Biochemist: The target is large ribosomal subunit protein uL18 from a Candidatus Woesearchaeota archaeon: MTQYKRRRKSRTDYNARLNLIKSGKLRLVARMSLKNIILQIIEYKKDGDVVLIAAHSNELKRYGWLYSKTNISAAYLLGLLVAIKAKKKNFKEAIFDSGLKKAIHSGVLFAVLNGAVNGGLKIPHNPDIFPTEARINGEHVAKYAKMLNNEEYTKRFGNYAKLNLKPEDMKKKFDEAKNNILRS

The starting nanobody, numbered sequentially along its chain: EVQLVESGGGLVQPGGSLRLSCAASGRTSNVLAMGWYRQAPGKGRELVAGILTIWGDTGYADSVKGRFTISRDNAKNTLYLQMNSLRPEDTAVYYCAFATFISSSYFSGRYDYWGQGTLVTVSS

The two are predicted to dock like this:
Amino acid sequence: MTQYKRRRKSRTDYNARLNLIKSGKLRLVARMSLKNIILQIIEYKKDGDVVLIAAHSNELKRYGWLYSKTNISAAYLLGLLVAIKAKKKNFKEAIFDSGLKKAIHSGVLFAVLNGAVNGGLKIPHNPDIFPTEARINGEHVAKYAKMLNNEEYTKRFGNYAKLNLKPEDMKKKFDEAKNNILRS
Amino acid sequence: EVQLVESGGGLVQPGGSLRLSCAASGRTSNVLAMGWYRQAPGKGRELVAGILTIWGDTGYADSVKGRFTISRDNAKNTLYLQMNSLRPEDTAVYYCAFATFISSSYFSGRYDYWGQGTLVTVSS
């Protein structure tokens, strides 16, 4: 029982890898930790996978994004960044490899995908899955912040105050970071 | 910030040709899609042709494929629509539009900037 299940699972993993190699298509892989998002564009090969391009959410500060590195806005910006890096290396297409768990991280996953598509990377997707622009650019957060009293505001956004950041400015800072990435 | 001005519309016989131009002024570096829309009397606005700015990929509505060609001149900051083999059904006001965000498909989404439109009439 256990040996047969492991052998069958191992054979399935090899078959999935062989299908990726046969397709010859690049994979966009997203990894999420508590503090960061990491994107890689990978070519699957017989002798070992090759990471062609990487983008880490820590890089977003270079473009003026100092808010959360793991929210929907950061995910979009990082997807955009990895796609612009791909453009510079003349990589036009990829298949999105959902290393992320579908139910828990679906908003971040779709924001990464939306950003990559906006950055010119051709990725098969359902066009109806993208988050709204207002959620992506932080406009809904900015509107929410304006509705809070001082106590609620400090409780929700106190960490931003320590960094001299205002949630009300999030859309403006998102647009600036987006433009900086597109110019890079 | 971006201003769009269309030109080149007019009256043309069926089977004829027209070339529409869209002169853009202002900053266009953040534009991700450029398109031509048209609106016939009593009908909704429809996308006719589009360009994605990163790679230059083009797309067309089924009704105009093979007859219309979208192109752009980055040096002149101008978008073009070459319309050949025109039909009475192509009669509409044609609009140039630019988008800074692509929300649902490669050519669709909210277009941020619009021109005033140029009338194309295809009639005997």

Structural biologist: All structures and binding changes here are computed, not measured.

Biochemist: The binder's D112, in CDR3, has no steady target contact. Would D112Q strengthen binding?

Structural biologist: Yes, predicted binding gets stronger, and this becomes the working design. Q112 grazes the target's E133, and the binder's S29 gains a hydrogen bond to target N179. Removing a negative charge near a glutamate probably helps.

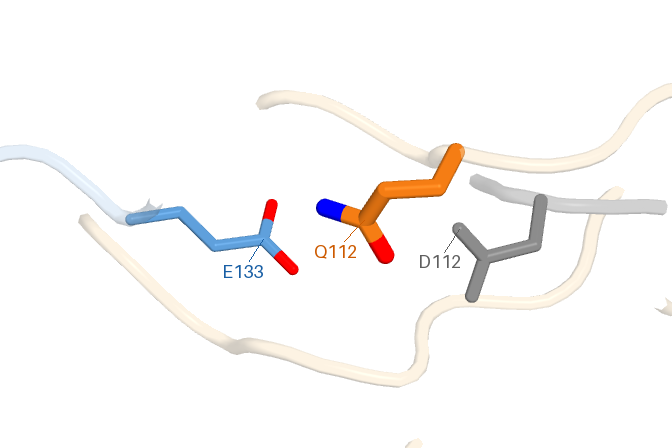
D112Q near target E133, with the old side chain gray, the new one orange and target residues blue. Throughout, dashed lines are the polar contacts of just the one model drawn; the description keeps to bonds found in a majority of the models.

Biochemist: S103 in CDR3 lightly touches the target's P127 and F130. Does S103P bind better?

Structural biologist: No, it is predicted to bind far worse. Proline keeps those light contacts, but the binder's Y106 loses its hold on target I123 and H125. Proline restricts the backbone and may distort the loop.

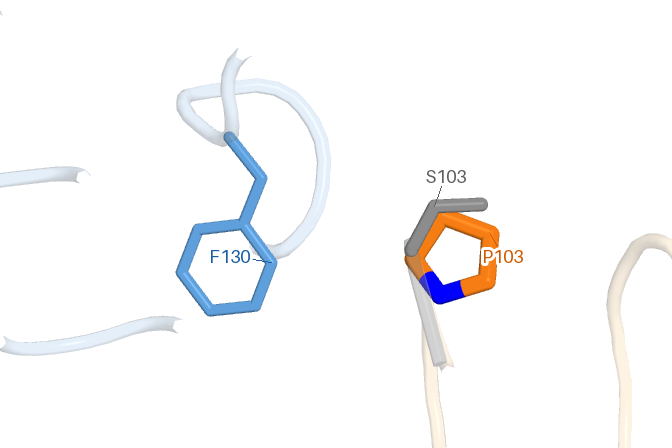
S103P beside target F130.

Biochemist: F101 in CDR3 packs against the target's Y76, N114, E133 and I136. Might F101L bind more poorly?

Structural biologist: Yes, much poorer binding is expected, and no reliable complex emerges. Leucine is hydrophobic too, but this site seems to need the broad, flat ring.

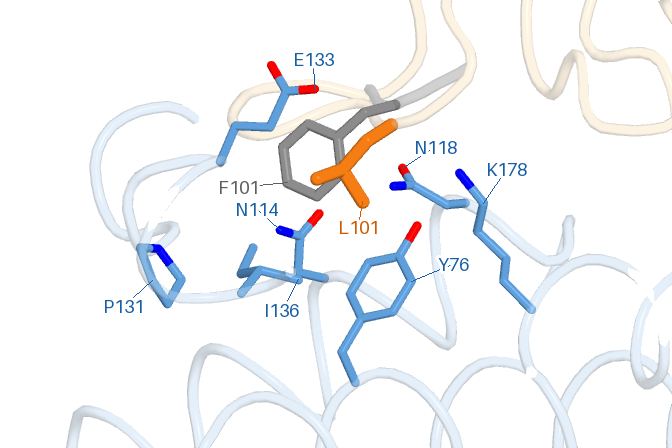
F101L among target Y76, N114, E133 and I136.

Biochemist: I54 in CDR2 rests on target K87, G119 and G120. Y106 in CDR3 lies against target V117, K122 and H125 and hydrogen-bonds to the I123 backbone. Is I54V/Y106L tighter or looser than the working design?

Structural biologist: Looser, by prediction. V54 trades target G120 for I84, and L106 makes no lasting contact. Either replacement could be responsible.

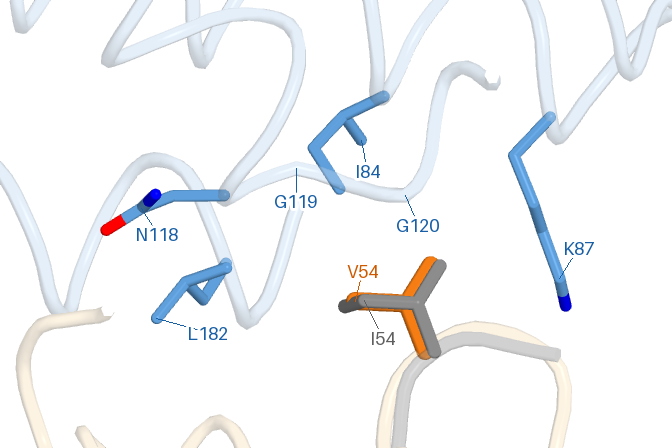
I54V beside target I84, K87, G119 and G120.

Biochemist: Now I54S/I102L. I54 has that same packing, while I102 in CDR3 rests against target N118 and hydrogen-bonds to it through its own backbone. Stronger, weaker or unchanged?

Structural biologist: Much weaker in the model. S54 makes just a backbone hydrogen bond to target K87, and L102 keeps its bond to N118 without the packing. The binder's W55 also stops packing on target G120. Lost nonpolar contact at either position could explain it.

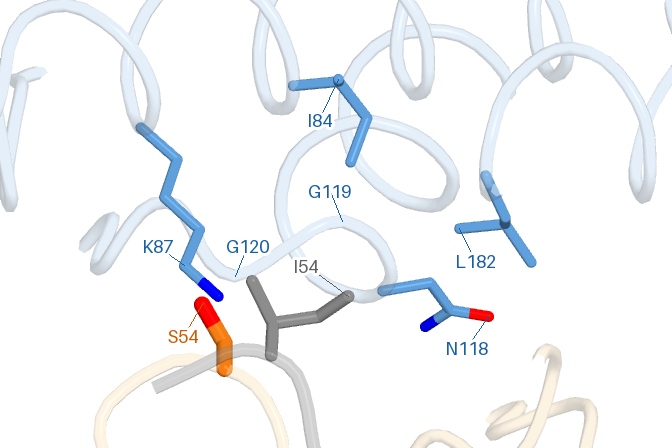
I54S near target K87, G119 and G120.

Biochemist: L32 in CDR1 nestles against target N118 and L182, and Y106 lies along the target's V117 to H125 stretch. Does L32A/Y106D hold on more tightly?

Structural biologist: Seemingly not; its predicted grip loosens greatly, with no dependable placement. Alanine may leave a gap, or aspartate's charge may be unwelcome.

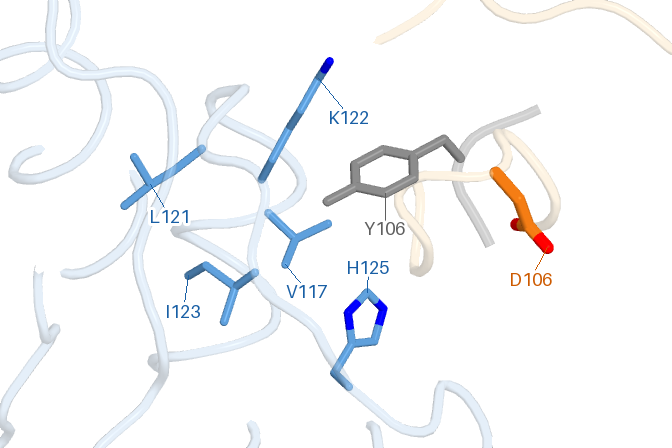
Y106D near target V117, K122, I123 and H125.

Biochemist: D57 in CDR2 forms salt bridges with target K92 and K122, and S104 in CDR3 brushes target H125 and P127. Would D57N/S104N strengthen binding?

Structural biologist: No, predicted binding weakens sharply, and the pose is uncertain. Losing the charge that pairs with those lysines is a plausible cause, though N104 may contribute.

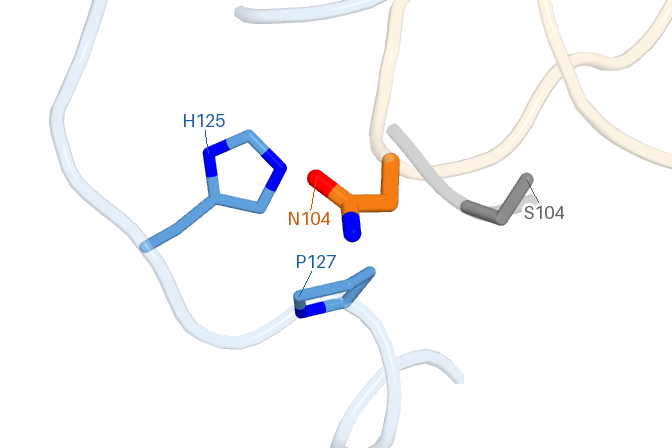
S104N laid onto the working design's pose, near target H125 and P127.

Biochemist: N30 in CDR1 sits against target N179, and S104 has those same faint contacts. Does N30P/S104G bind better?

Structural biologist: Yes, predicted binding goes up, and both replacements enter the working design. P30 reaches the target's L182 and R183 as well as N179, while the G104 backbone hydrogen-bonds to target H125. A nonpolar ring may suit that helix face, and glycine may let CDR3 settle closer; their shares are unknown.

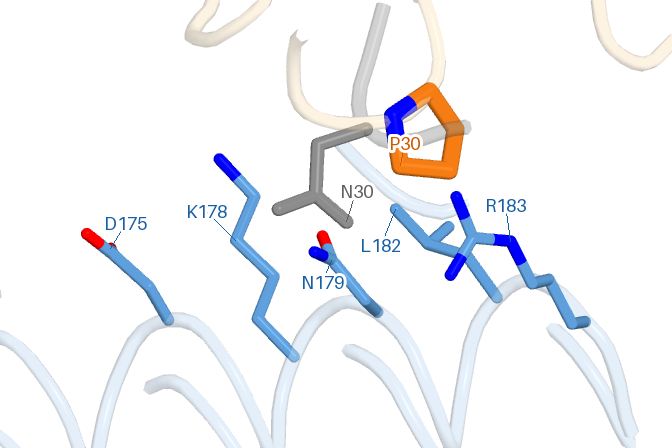
N30P against target N179, L182 and R183.

Biochemist: The backbone of T100 in CDR3 hydrogen-bonds to target K178, and F101 sits among target Y76, E133 and I136. Might T100D/F101Y bind more poorly?

Structural biologist: Yes, far poorer binding is expected. Y101 adds hydrogen bonds to target N114 and the P131 backbone. D100 keeps the K178 bond but brings negative charge near target E133, and the binder's I102 and G104 lose contacts. Repulsion or the cost of burying the hydroxyl may outweigh the new bonds.

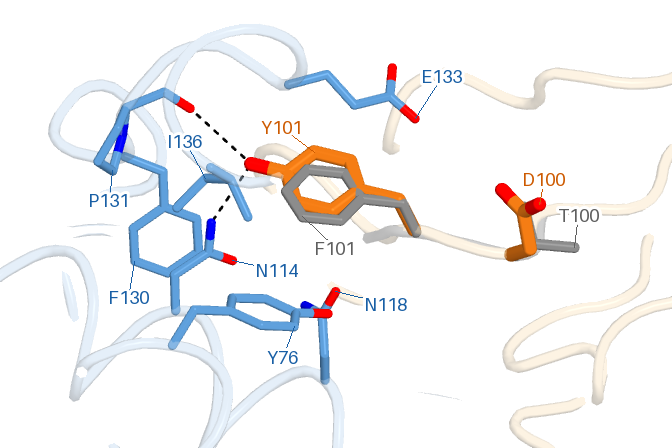
T100D/F101Y near target Y76, N114, P131, E133 and I136.

Biochemist: D57 now pairs with target K92, and T100 has its backbone bond to target K178. Is D57N/T100F tighter or looser?

Structural biologist: Far looser, as modelled, with no trustworthy pose. This again casts suspicion on neutralizing D57, but phenylalanine could also be too bulky at 100.

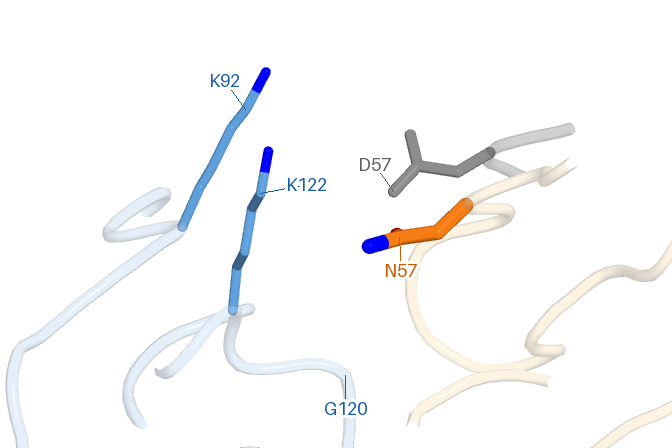
D57N near target K92, G120 and K122.

Biochemist: L32 touches target N118 and L182, and I54 touches target K87, G119 and G120. Is L32I/I54T stronger, weaker or unchanged?

Structural biologist: Predicted to be much weaker. I32 loses L182, while T54 shifts to target I84 and hydrogen-bonds with K87 and the G119 backbone. The binder's P30 slips from target L182 and R183 toward D175. New polar contacts apparently fail to make up for the original fit.

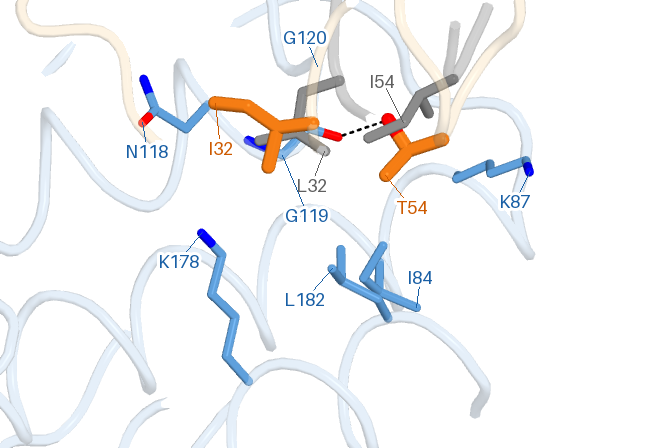
L32I/I54T near target I84, K87, N118, G119 and L182.

Biochemist: W55 in CDR2 covers target K87, N90, F91, K92 and G120, hydrogen-bonding to the G120 backbone. Y106 keeps its packing and now bonds to the target's backbone at L121 and I123. Does W55D/Y106L hold on more tightly?

Structural biologist: Seemingly not; the computed grip is far looser and the placement unreliable. Despite the nearby lysines, aspartate probably cannot replace tryptophan's broad surface, although L106 confounds the comparison.

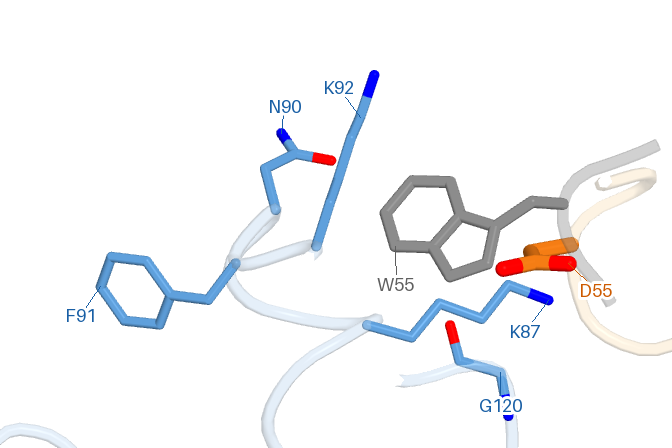
W55D beside target K87, N90, F91, K92 and G120.

Biochemist: With I54 resting on target K87, G119 and G120, would I54P alone strengthen binding?

Structural biologist: No, predicted binding collapses, leaving no credible pose. Proline likely sacrifices isoleucine's reach and may bend CDR2 right beside W55.

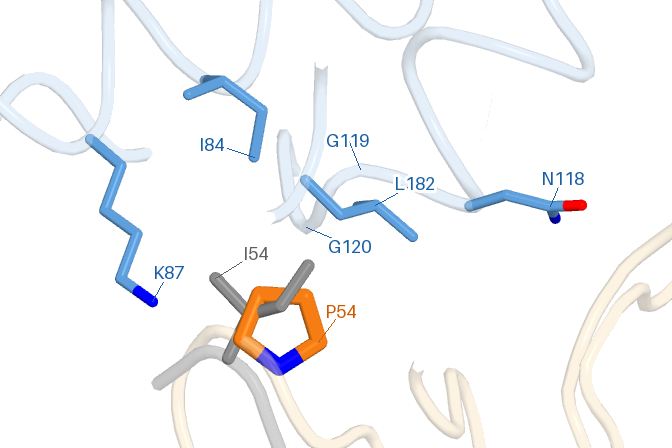
I54P near target K87, G119 and G120.

Biochemist: P30 lies against target N179, L182 and R183, and Y106 still has its packing and hydrogen bonds around target K122. Does P30V/Y106A bind better?

Structural biologist: Yes, predicted binding improves, and the working design takes both. V30 keeps the packing and adds a backbone hydrogen bond to target N179, plausibly because valine has the amide hydrogen proline lacks. The binder's I102 gains a backbone bond to target N114, while G104 loses its bond to H125. A106 has no stable contact, so the tyrosine is dispensable here, whichever replacement drives the gain.

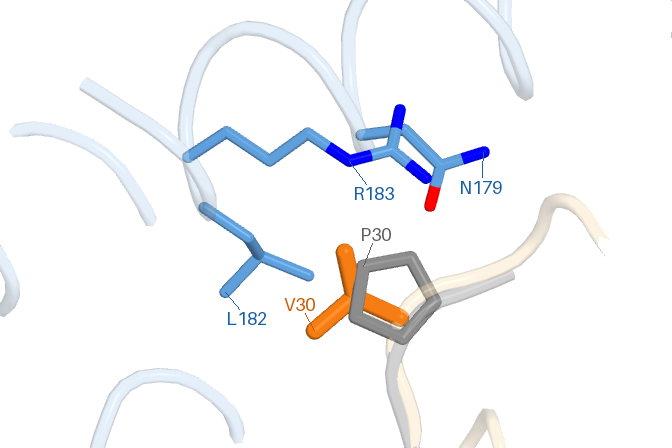
P30V against target N179, L182 and R183.

Biochemist: W55 spans target K87 and the loop residues N90, F91, K92 and G120, and the T100 backbone bonds to target K178. Might W55Q/T100E bind more poorly?

Structural biologist: Yes, poorer binding is expected. Q55 retains only packing against G120, and E100 keeps the backbone bond. The binder's R110 gains a salt bridge to target E133, but its T28 loses a bond to target R183. I suspect the missing ring, though the added charge may also matter.

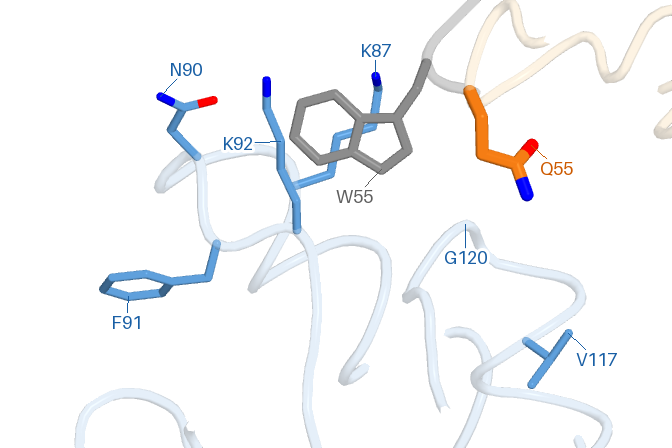
W55Q near target K87, N90, F91, K92 and G120.

Biochemist: V30 contacts target N179, L182 and R183, and S105 in CDR3 skims target P127. Is V30N/S105N tighter or looser?

Structural biologist: Looser in the prediction. N30 still contacts N179 and L182 but loses R183, while N105 skims P127 as before. The binder's T28 and I102 lose backbone bonds to target R183 and N114. That fits a nonpolar preference at 30, without proving it.

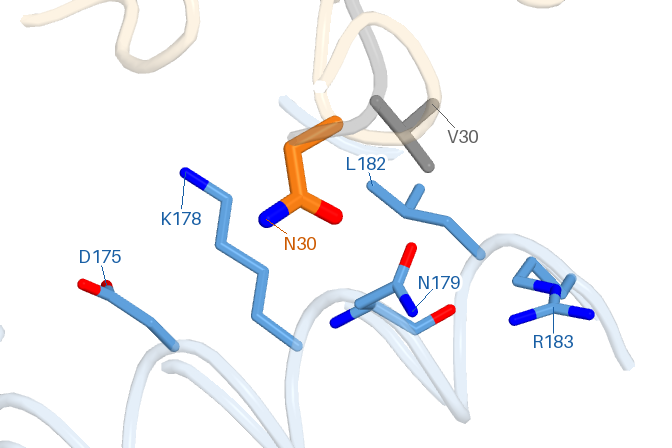
V30N against target N179, L182 and R183.

Biochemist: S29 in CDR1 just grazes target N179 and R183. Is S29T stronger, weaker or unchanged?

Structural biologist: Essentially unchanged by prediction, so serine stays. T29 grazes only N179, suggesting a peripheral position. The bond from the binder's I102 to target N114 disappears without evident cost.

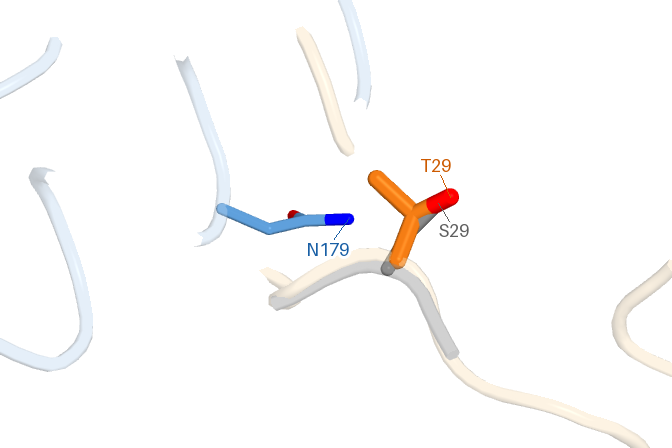
S29T beside target N179.

Biochemist: L32 fits against target N118 and L182, and Q112 lightly touches target E133. Does L32W/Q112T hold on more tightly?

Structural biologist: Seemingly not; its predicted grip loosens drastically, with no convincing pose. Tryptophan probably overcrowds the leucine's space, though T112 cannot be excluded.

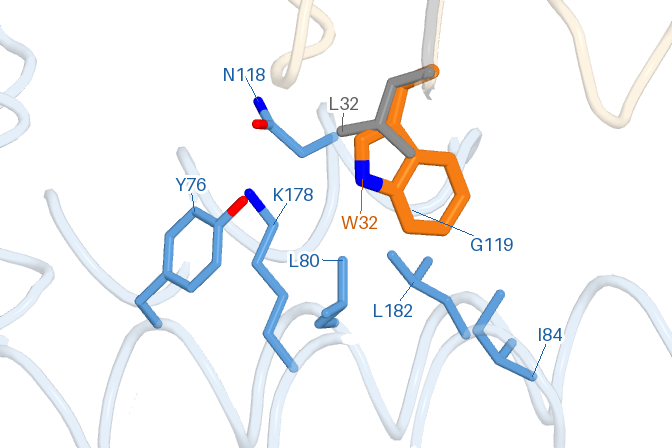
L32W laid onto the working design's pose, near target N118 and L182.

Biochemist: Which design comes out best overall?

Structural biologist: The one carrying N30V/S104G/Y106A/D112Q relative to the start. It is predicted to bind far better, with a confidently modelled interface: EVQLVESGGGLVQPGGSLRLSCAASGRTSVVLAMGWYRQAPGKGRELVAGILTIWGDTGYADSVKGRFTISRDNAKNTLYLQMNSLRPEDTAVYYCAFATFISGSAFSGRYQYWGQGTLVTVSS

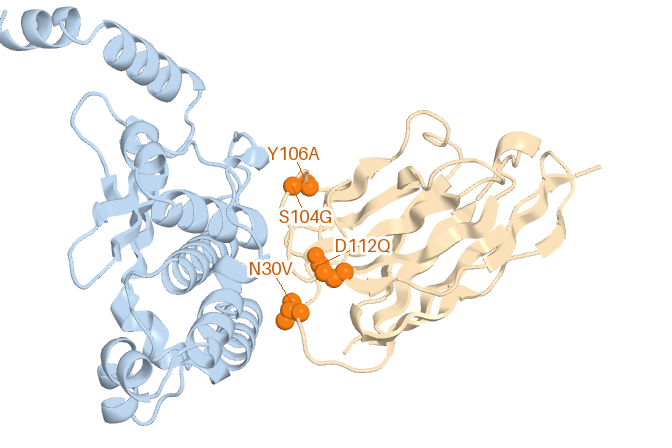
The final complex, with the target pale blue, the binder pale orange and side chains that differ from the start as orange spheres.

Biochemist: So what does this target want from a binder?

Structural biologist: The predictions favor closely fitted nonpolar side chains on all three CDRs. In CDR1, V30 and L32 cover the target's helical surface at N118, N179, L182 and R183. In CDR2, I54 and W55 cover target K87, G119, G120 and the N90 to K92 loop, while D57 offers negative charge to target K122. In CDR3, F101 sets its ring against target Y76, E133 and I136. Backbone hydrogen bonds from the binder's T28, V30, T100 and I102 complete the interface. Small residues are accommodated at binder positions 104 and 106, and neutral glutamine is favored over aspartate at 112.

Single replacements argue against proline at binder positions 54 and 103 and leucine at 101. Paired replacements suggest, less firmly, avoiding a reshaped 32, a smaller or polar 54 or 55, a neutral 57, and an acidic or bulky 100. Extra hydrogen bonds are no guarantee of better predicted binding, especially when packing is lost.